# Side-chain edits in a minibinder against holo-[acyl-carrier-protein] synthase

An arginine projects from a helix of the target, holo-[acyl-carrier-protein] synthase from Actinomycetes, and meets both aromatic and acidic side chains of an 81-residue helical minibinder. All structures and binding outcomes here come from computed predictions, not measurements.

Target sequence: MAIVGVGVDLVVVSRFTATLERTPALATRLFTDREQAGSPSSVAGRFAAKEAIAKALGAPGDLAWTDAEVHKTDVGQPWFHVTGTVAARARALGVERFHLSISHDGDFVTAMVVAEGSSPSHDLPSPYESPSDLPNEFDWGTQ

Starting binder: SILEKILSILNKLIEKTNLPEELKEAIKQFVREALEEYLKEAETMSDIRTIIAEVIVEADEKYGVDLGMNRRVRIVMHYLQ

Modelled complex:
């Protein structure tokens, strides 16, 4: 087993919450119905986790936020239920396991993700490329 | 400025869509105006990311389109860093 990627993200709870209150439609794009439950700090933490897993997978532009659904065990340990675009990217990179930790302190929440597995060689585009290297999006007019 | 960098990237992405030209121009103007207002409050890169996502969703809702929010936000943040 090898580390395929790592990701970390930090969110300001009060500012994220204010954005969701201003634009409720944003929440339905970021979260499944069950993920919208709980405190503002918990909701913000799930967003940080979704961003952290995206970074661990090389932050491709086609990952849907709802395809990395954040759950908790009976003792409160967060974990991902991974489907769709996120599962496909994980499979392409040889990821077999995700490790997730979420930490809250004051008005901040951070999430860390480690993607673990075997790493078959793939030449997948990275969104960290310059703007001149942006993918041609003409053929995906269904988006 | 950060605003002009964001707009440069978003406008290129909007131009690459298959939308009618008048709709593209309306969306670009809406996005500019919303970003001008909301970025005044931004203090961190996390704030900026969330505001970009918000503005794209508002544009989708206002114009009945699908600009691909998750794709657009991640591309913009990549080139801002």

Each design modifies the current lead, initially the starting binder, and is compared with it.

## Asparagine in place of Tyr79

The binder's Tyr79 rests against target Pro131. With asparagine there, predicted affinity is essentially unchanged, and the lead stands. Asn79 finds no lasting partner, so the proline contact appears dispensable.

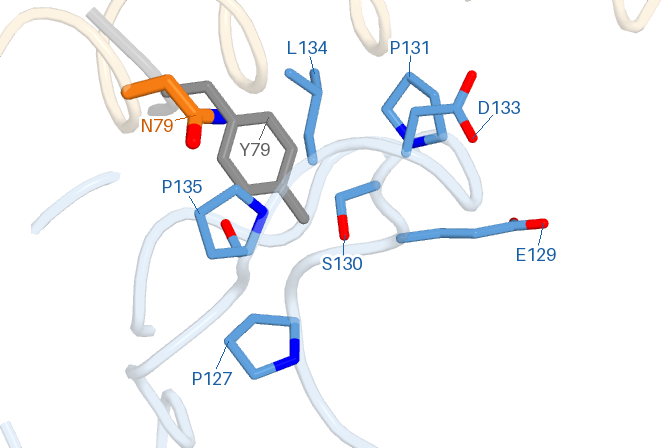
Asparagine in place of Tyr79 near target Pro131, with the old side chain gray, the new one orange and target residues blue. Here and below, any dashes link polar atoms that lie close in one sampled model; the discussion ignores those that don't recur across predictions.

## Serine in place of Ala53, leucine in place of His78

Ala53 grazes target Leu26, and His78 lies against target Tyr128. The modelled interface deteriorates sharply. Ser53 still only grazes Leu26, Leu78 loses touch with the target, and the binder shifts. A hydroxyl may suit the nonpolar surroundings poorly, but either edit could be responsible.

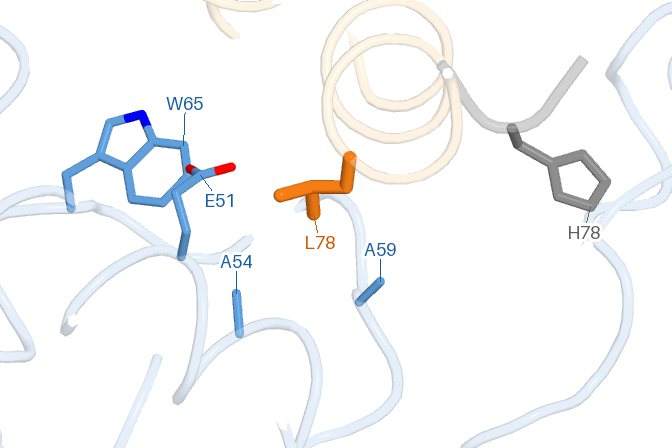
Leucine in place of His78, with the old binder overlaid on the new pose and target Glu51, Ala54, Ala59 and Trp65 drawn.

## Glutamate in place of Tyr38

Tyr38, on the binder's second helix, leans on target Arg22. The glutamate design is a far poorer predicted binder, although it forms a salt bridge with that arginine. Binder Glu41 and Glu54 already pair with Arg22 in the lead, so another acid probably offers less than a ring.

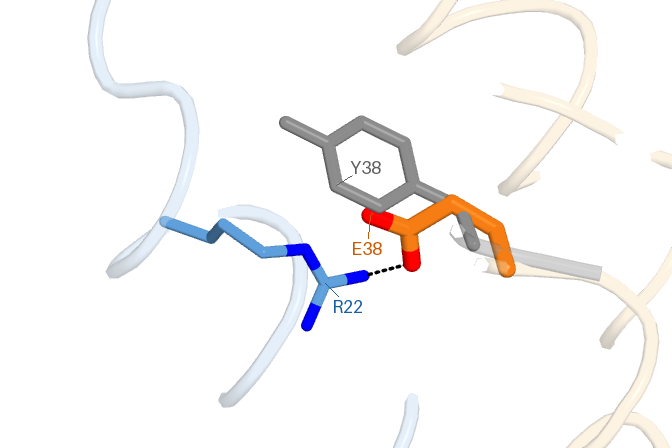
Glutamate in place of Tyr38, beside target Arg22.

## Valine in place of Ser46, tyrosine in place of Thr50

On the third helix, Ser46 hydrogen-bonds to the backbone of target Leu10, while Thr50 contacts target Phe16 and Thr19. Predicted affinity falls steeply. Val46 cannot make the side-chain hydrogen bond, and Tyr50 extends to target Arg15. The lost bond or the added bulk could each explain the decline.

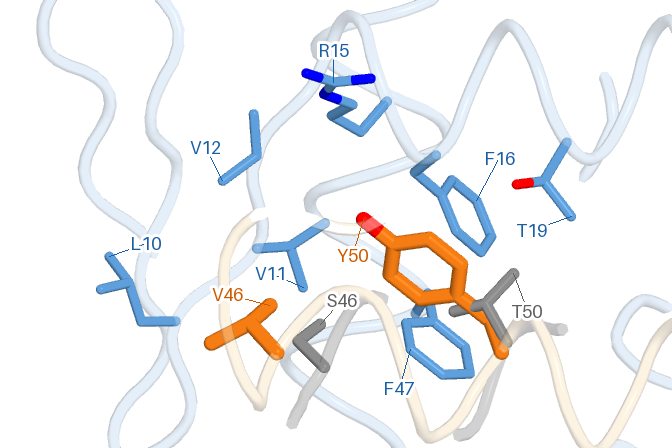
Valine in place of Ser46 and tyrosine in place of Thr50, near target Leu10, Arg15, Phe16 and Thr19.

## Asparagine in place of Arg49, tyrosine in place of His78

Arg49 forms salt bridges with target Asp9 and Glu51 and lies against target Phe47, close to the like-charged Lys55. His78 contacts target Tyr128. This design is greatly inferior by the score. The binder moves, Asn49 keeps only a hydrogen bond to Glu51, and Tyr78 merely brushes target Gly58 and Ala59. Lost charge pairing is a plausible cause, though not an isolated one.

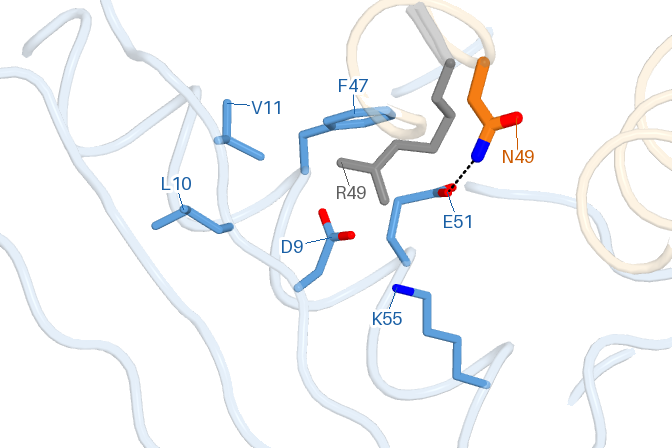
Asparagine in place of Arg49, among target Asp9, Phe47, Glu51 and Lys55.

## Valine in place of Ile51, methionine in place of Ala53

The binder's Ile51 and Ala53 make only glancing contact with target Arg22 and Leu26, respectively. The modelled interface improves, and this design becomes the current lead. In a shifted pose, Val51 remains peripheral, while Met53 settles against target Leu26, Phe47 and Trp65. Its flexible nonpolar chain probably fills space that alanine leaves empty, although neither edit is tested alone.

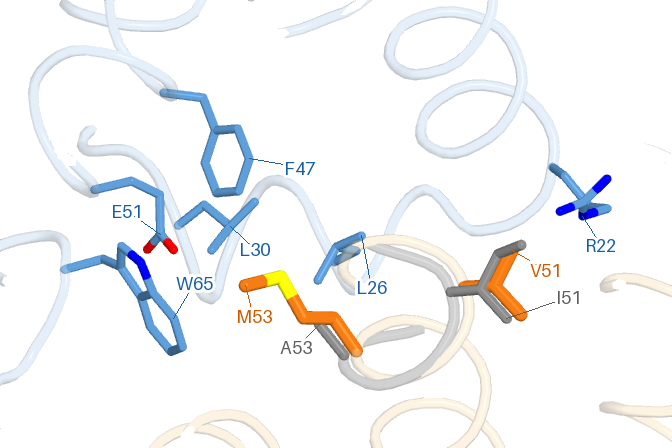
Valine in place of Ile51 and methionine in place of Ala53, with target Arg22, Leu26, Phe47 and Trp65.

## Isoleucine in place of Thr50

Thr50 now touches target Phe16 and Phe47. Isoleucine makes the design a poorer predicted binder. It adds contact with target Thr19, but binder Arg49 no longer nestles against target Phe47 and Glu51, suggesting that the larger residue disturbs its neighbour.

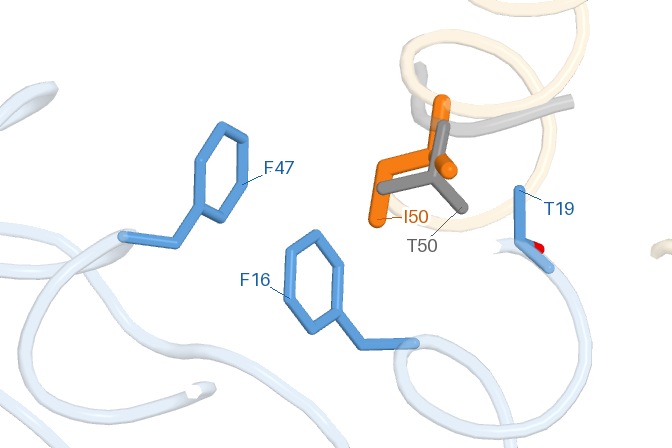
Isoleucine in place of Thr50, beside target Phe16, Thr19 and Phe47.

## Asparagine in place of Asp60, proline in place of Glu61

Asp60 pairs with target Arg29, and the binder's Glu61 touches target Ala25. Predicted affinity falls a long way. Neither replacement holds a contact, the pose changes, and binder Ser46 loses its hydrogen bond. Removing the charge may matter, as may placing proline in a helix.

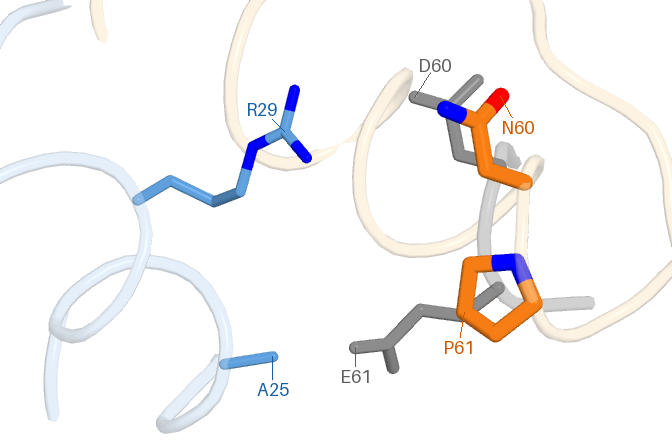
Asparagine in place of Asp60 and proline in place of Glu61, near target Ala25 and Arg29.

## Histidine in place of Arg49, valine in place of Arg71

Arg49 bridges target Asp9 and Glu51. Arg71 makes a backbone hydrogen bond with target Gly61 and a salt bridge with target Asp133. The modelled interface deteriorates severely. His49 reaches Glu51 without either salt bridge, and Val71 disengages. Like asparagine, histidine probably lacks the reach and charge that suit position 49, but the second edit again clouds the cause.

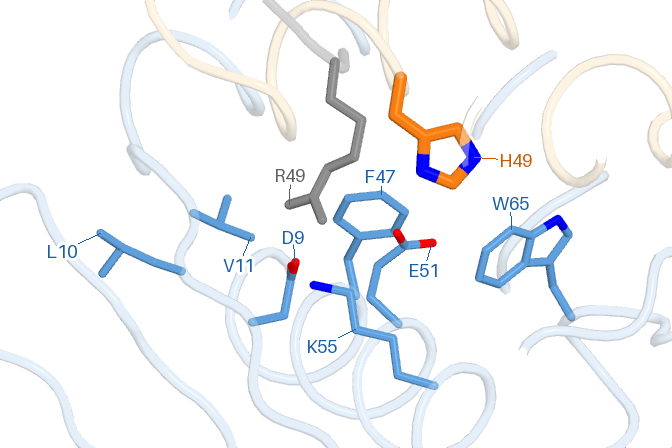
Histidine in place of Arg49, among target Asp9, Phe47, Glu51 and Lys55.

## Arginine in place of Glu41, leucine in place of Glu54

Glu41 hydrogen-bonds through its backbone to target Arg15. Glu54 lies along target Thr19, pairs with Arg22 and hydrogen-bonds to Thr23. The result is a much poorer predicted binder. No reliable pose emerges, so its contacts cannot be interpreted. Removing acids and adding a positive charge probably clashes with this arginine-rich surface.

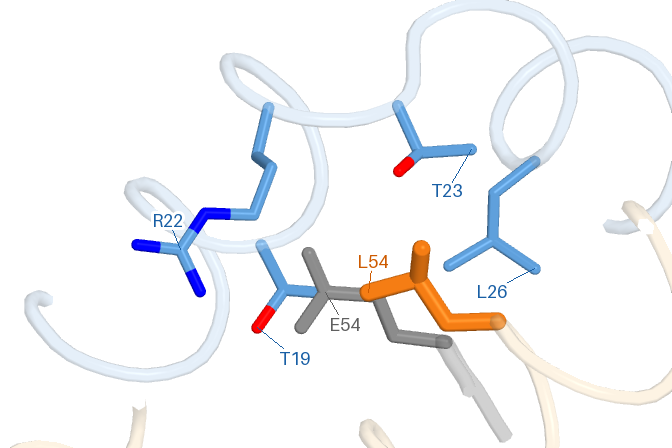
Leucine in place of Glu54 in an uncertain pose, with target Thr19, Arg22, Thr23 and Leu26.

## Arginine in place of Glu58

Glu58 touches and hydrogen-bonds to target Thr23. With arginine, predicted affinity rises, and the edit joins the current lead. Arg58 keeps those contacts and adds a hydrogen bond to the backbone of target Arg22. A long donor side chain can reach a backbone carbonyl, which likely explains the gain.

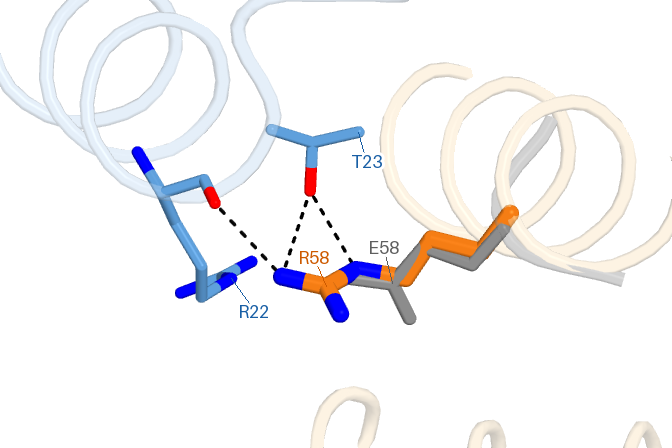
Arginine in place of Glu58, beside target Arg22 and Thr23.

## Isoleucine in place of Thr50

In the lead carrying Arg58, Thr50 contacts target Phe16 and Thr19. The isoleucine design is inferior by the score. Ile50 gains target Phe47 as binder Arg49 loses it, so the neighbours may compete for the ring.

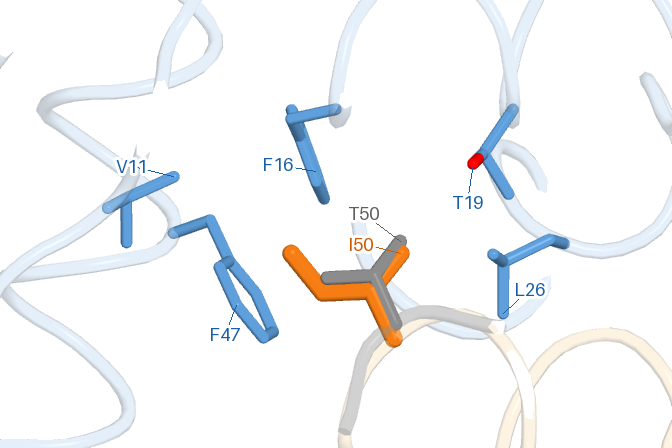
Isoleucine in place of Thr50, among target Phe16, Thr19, Leu26 and Phe47.

## Glutamine in place of Glu54

Glu54 forms a salt bridge with target Arg22 and contacts target Thr19 and Thr23. Predicted affinity falls sharply with glutamine. Gln54 hydrogen-bonds to Arg22 and Thr23, but the salt bridge is gone. Because the two side chains are nearly the same shape, this single edit points to the negative charge as the important feature.

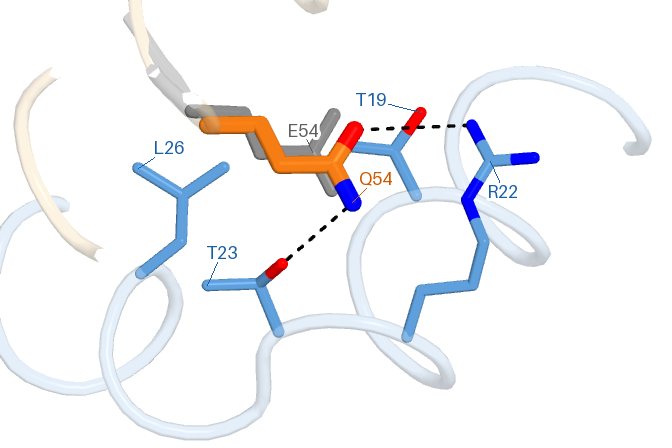
Glutamine in place of Glu54, beside target Thr19, Arg22 and Thr23.

## Isoleucine in place of Thr50, threonine in place of Val73

Thr50 sits against target Phe16 and Thr19, whereas Val73 has no persistent partner in the current lead. The modelled interface deteriorates. Ile50 again gains target Phe47 while binder Arg49 loses it, Thr73 stays unengaged, and binder Arg71 loses its backbone bond to target Gly61. Isoleucine's effect on its own may account for the result.

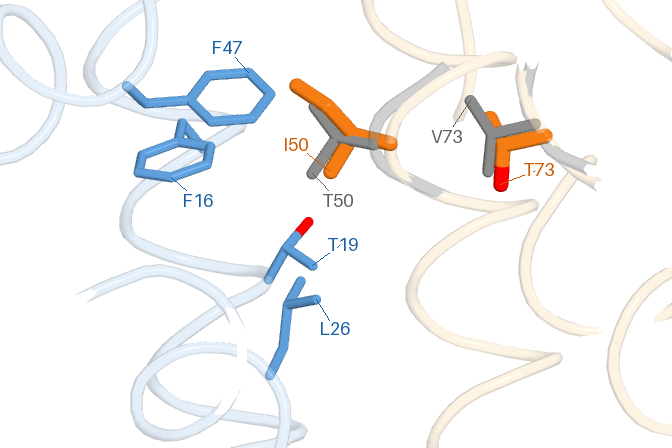
Isoleucine in place of Thr50 and threonine in place of Val73, with target Phe16, Thr19 and Phe47.

## Isoleucine in place of Thr50, leucine in place of Ile56

Thr50 contacts target Phe16 and Thr19, and Ile56 makes no regular target contact. The pair gives a poorer predicted binder. Ile50 adds target Phe47, binder Met53 adds target Leu30, and Leu56 remains uninvolved. These gains do not explain the decline, which nonetheless matches every other design containing Ile50.

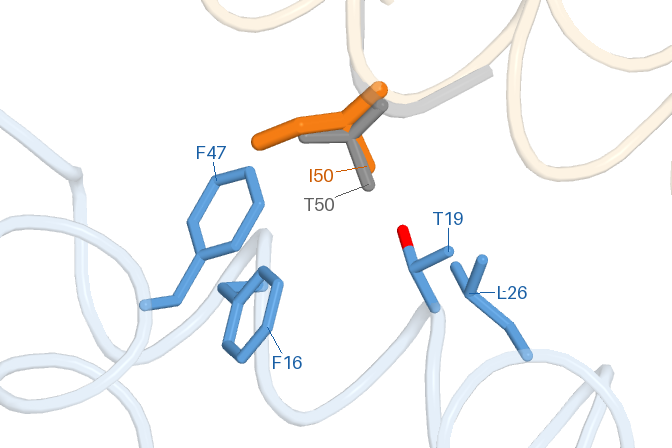
Isoleucine in place of Thr50, near target Phe16, Thr19, Leu26 and Phe47.

## Phenylalanine in place of Tyr38, methionine in place of Arg72

Tyr38 rests on target Arg22, while Arg72 has no stable contact in the current lead. This design is superior by the score, and both edits are kept. Phe38 preserves the ring contact that glutamate gave up, and Met72 stays clear of the target. The hydroxyl seems unnecessary, but the contacts reveal neither why the design gains nor which edit is responsible.

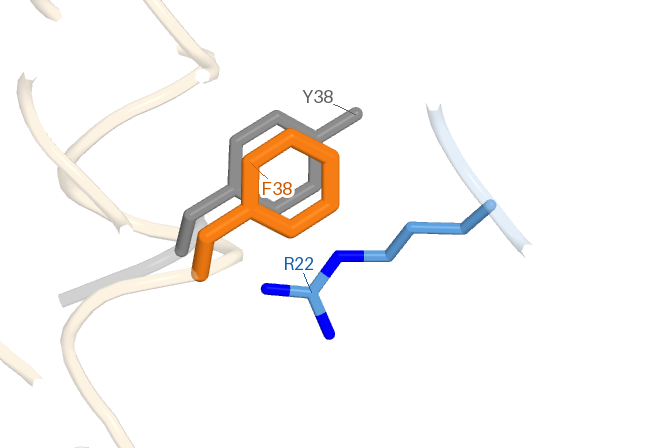
Phenylalanine in place of Tyr38, beside target Arg22.

## Asparagine in place of Ile9, isoleucine in place of Tyr79

The binder's Ile9 and Tyr79 both now lie against target Trp140. Predicted affinity falls, so neither edit is kept. Both replacements lose the tryptophan, and binder Val57 loses target Arg29. Uncovering Trp140 is a likely cause, though Tyr79 was replaceable in the starting pose and Ile9 is not tested separately.

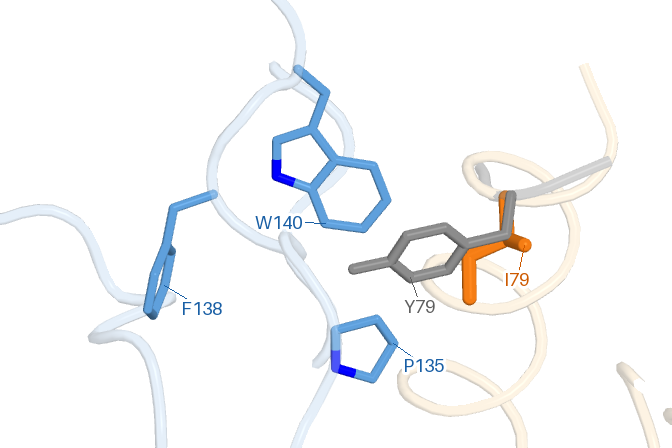
Isoleucine in place of Tyr79, near target Pro135, Phe138 and Trp140.

## The resulting binder and the target's preferences

The best design carries Phe38, Val51, Met53, Arg58 and Met72. It is a far better predicted binder than the start, and its interface is modelled with confidence.

Final binder: SILEKILSILNKLIEKTNLPEELKEAIKQFVREALEEFLKEAETMSDIRTVIMEVIVRADEKYGVDLGMNRMVRIVMHYLQ

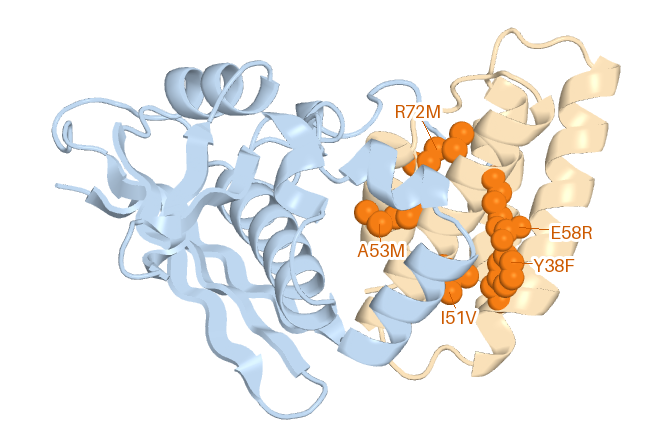
The whole final complex, with the target pale blue, the binder pale orange and side chains that differ from the start as orange spheres.

The predictions favor an interface built on the binder's third helix. Single edits support an acid at 54 and a ring at 38, both against target Arg22, along with arginine at 58 to reach its backbone, and threonine over isoleucine at 50.

Paired edits suggest a long nonpolar residue at 53 against target Leu26, Phe47 and Trp65, and arginine at 49 for target Asp9 and Glu51. They also favor a small hydrogen-bonding residue at 46 for the target's Leu10 backbone, an acid at 60 for target Arg29, and nonpolar cover for target Trp140.

The predictions argue against neutralizing these salt bridges, enlarging position 50, trading the ring at 38 for an acid, or putting proline in the third helix.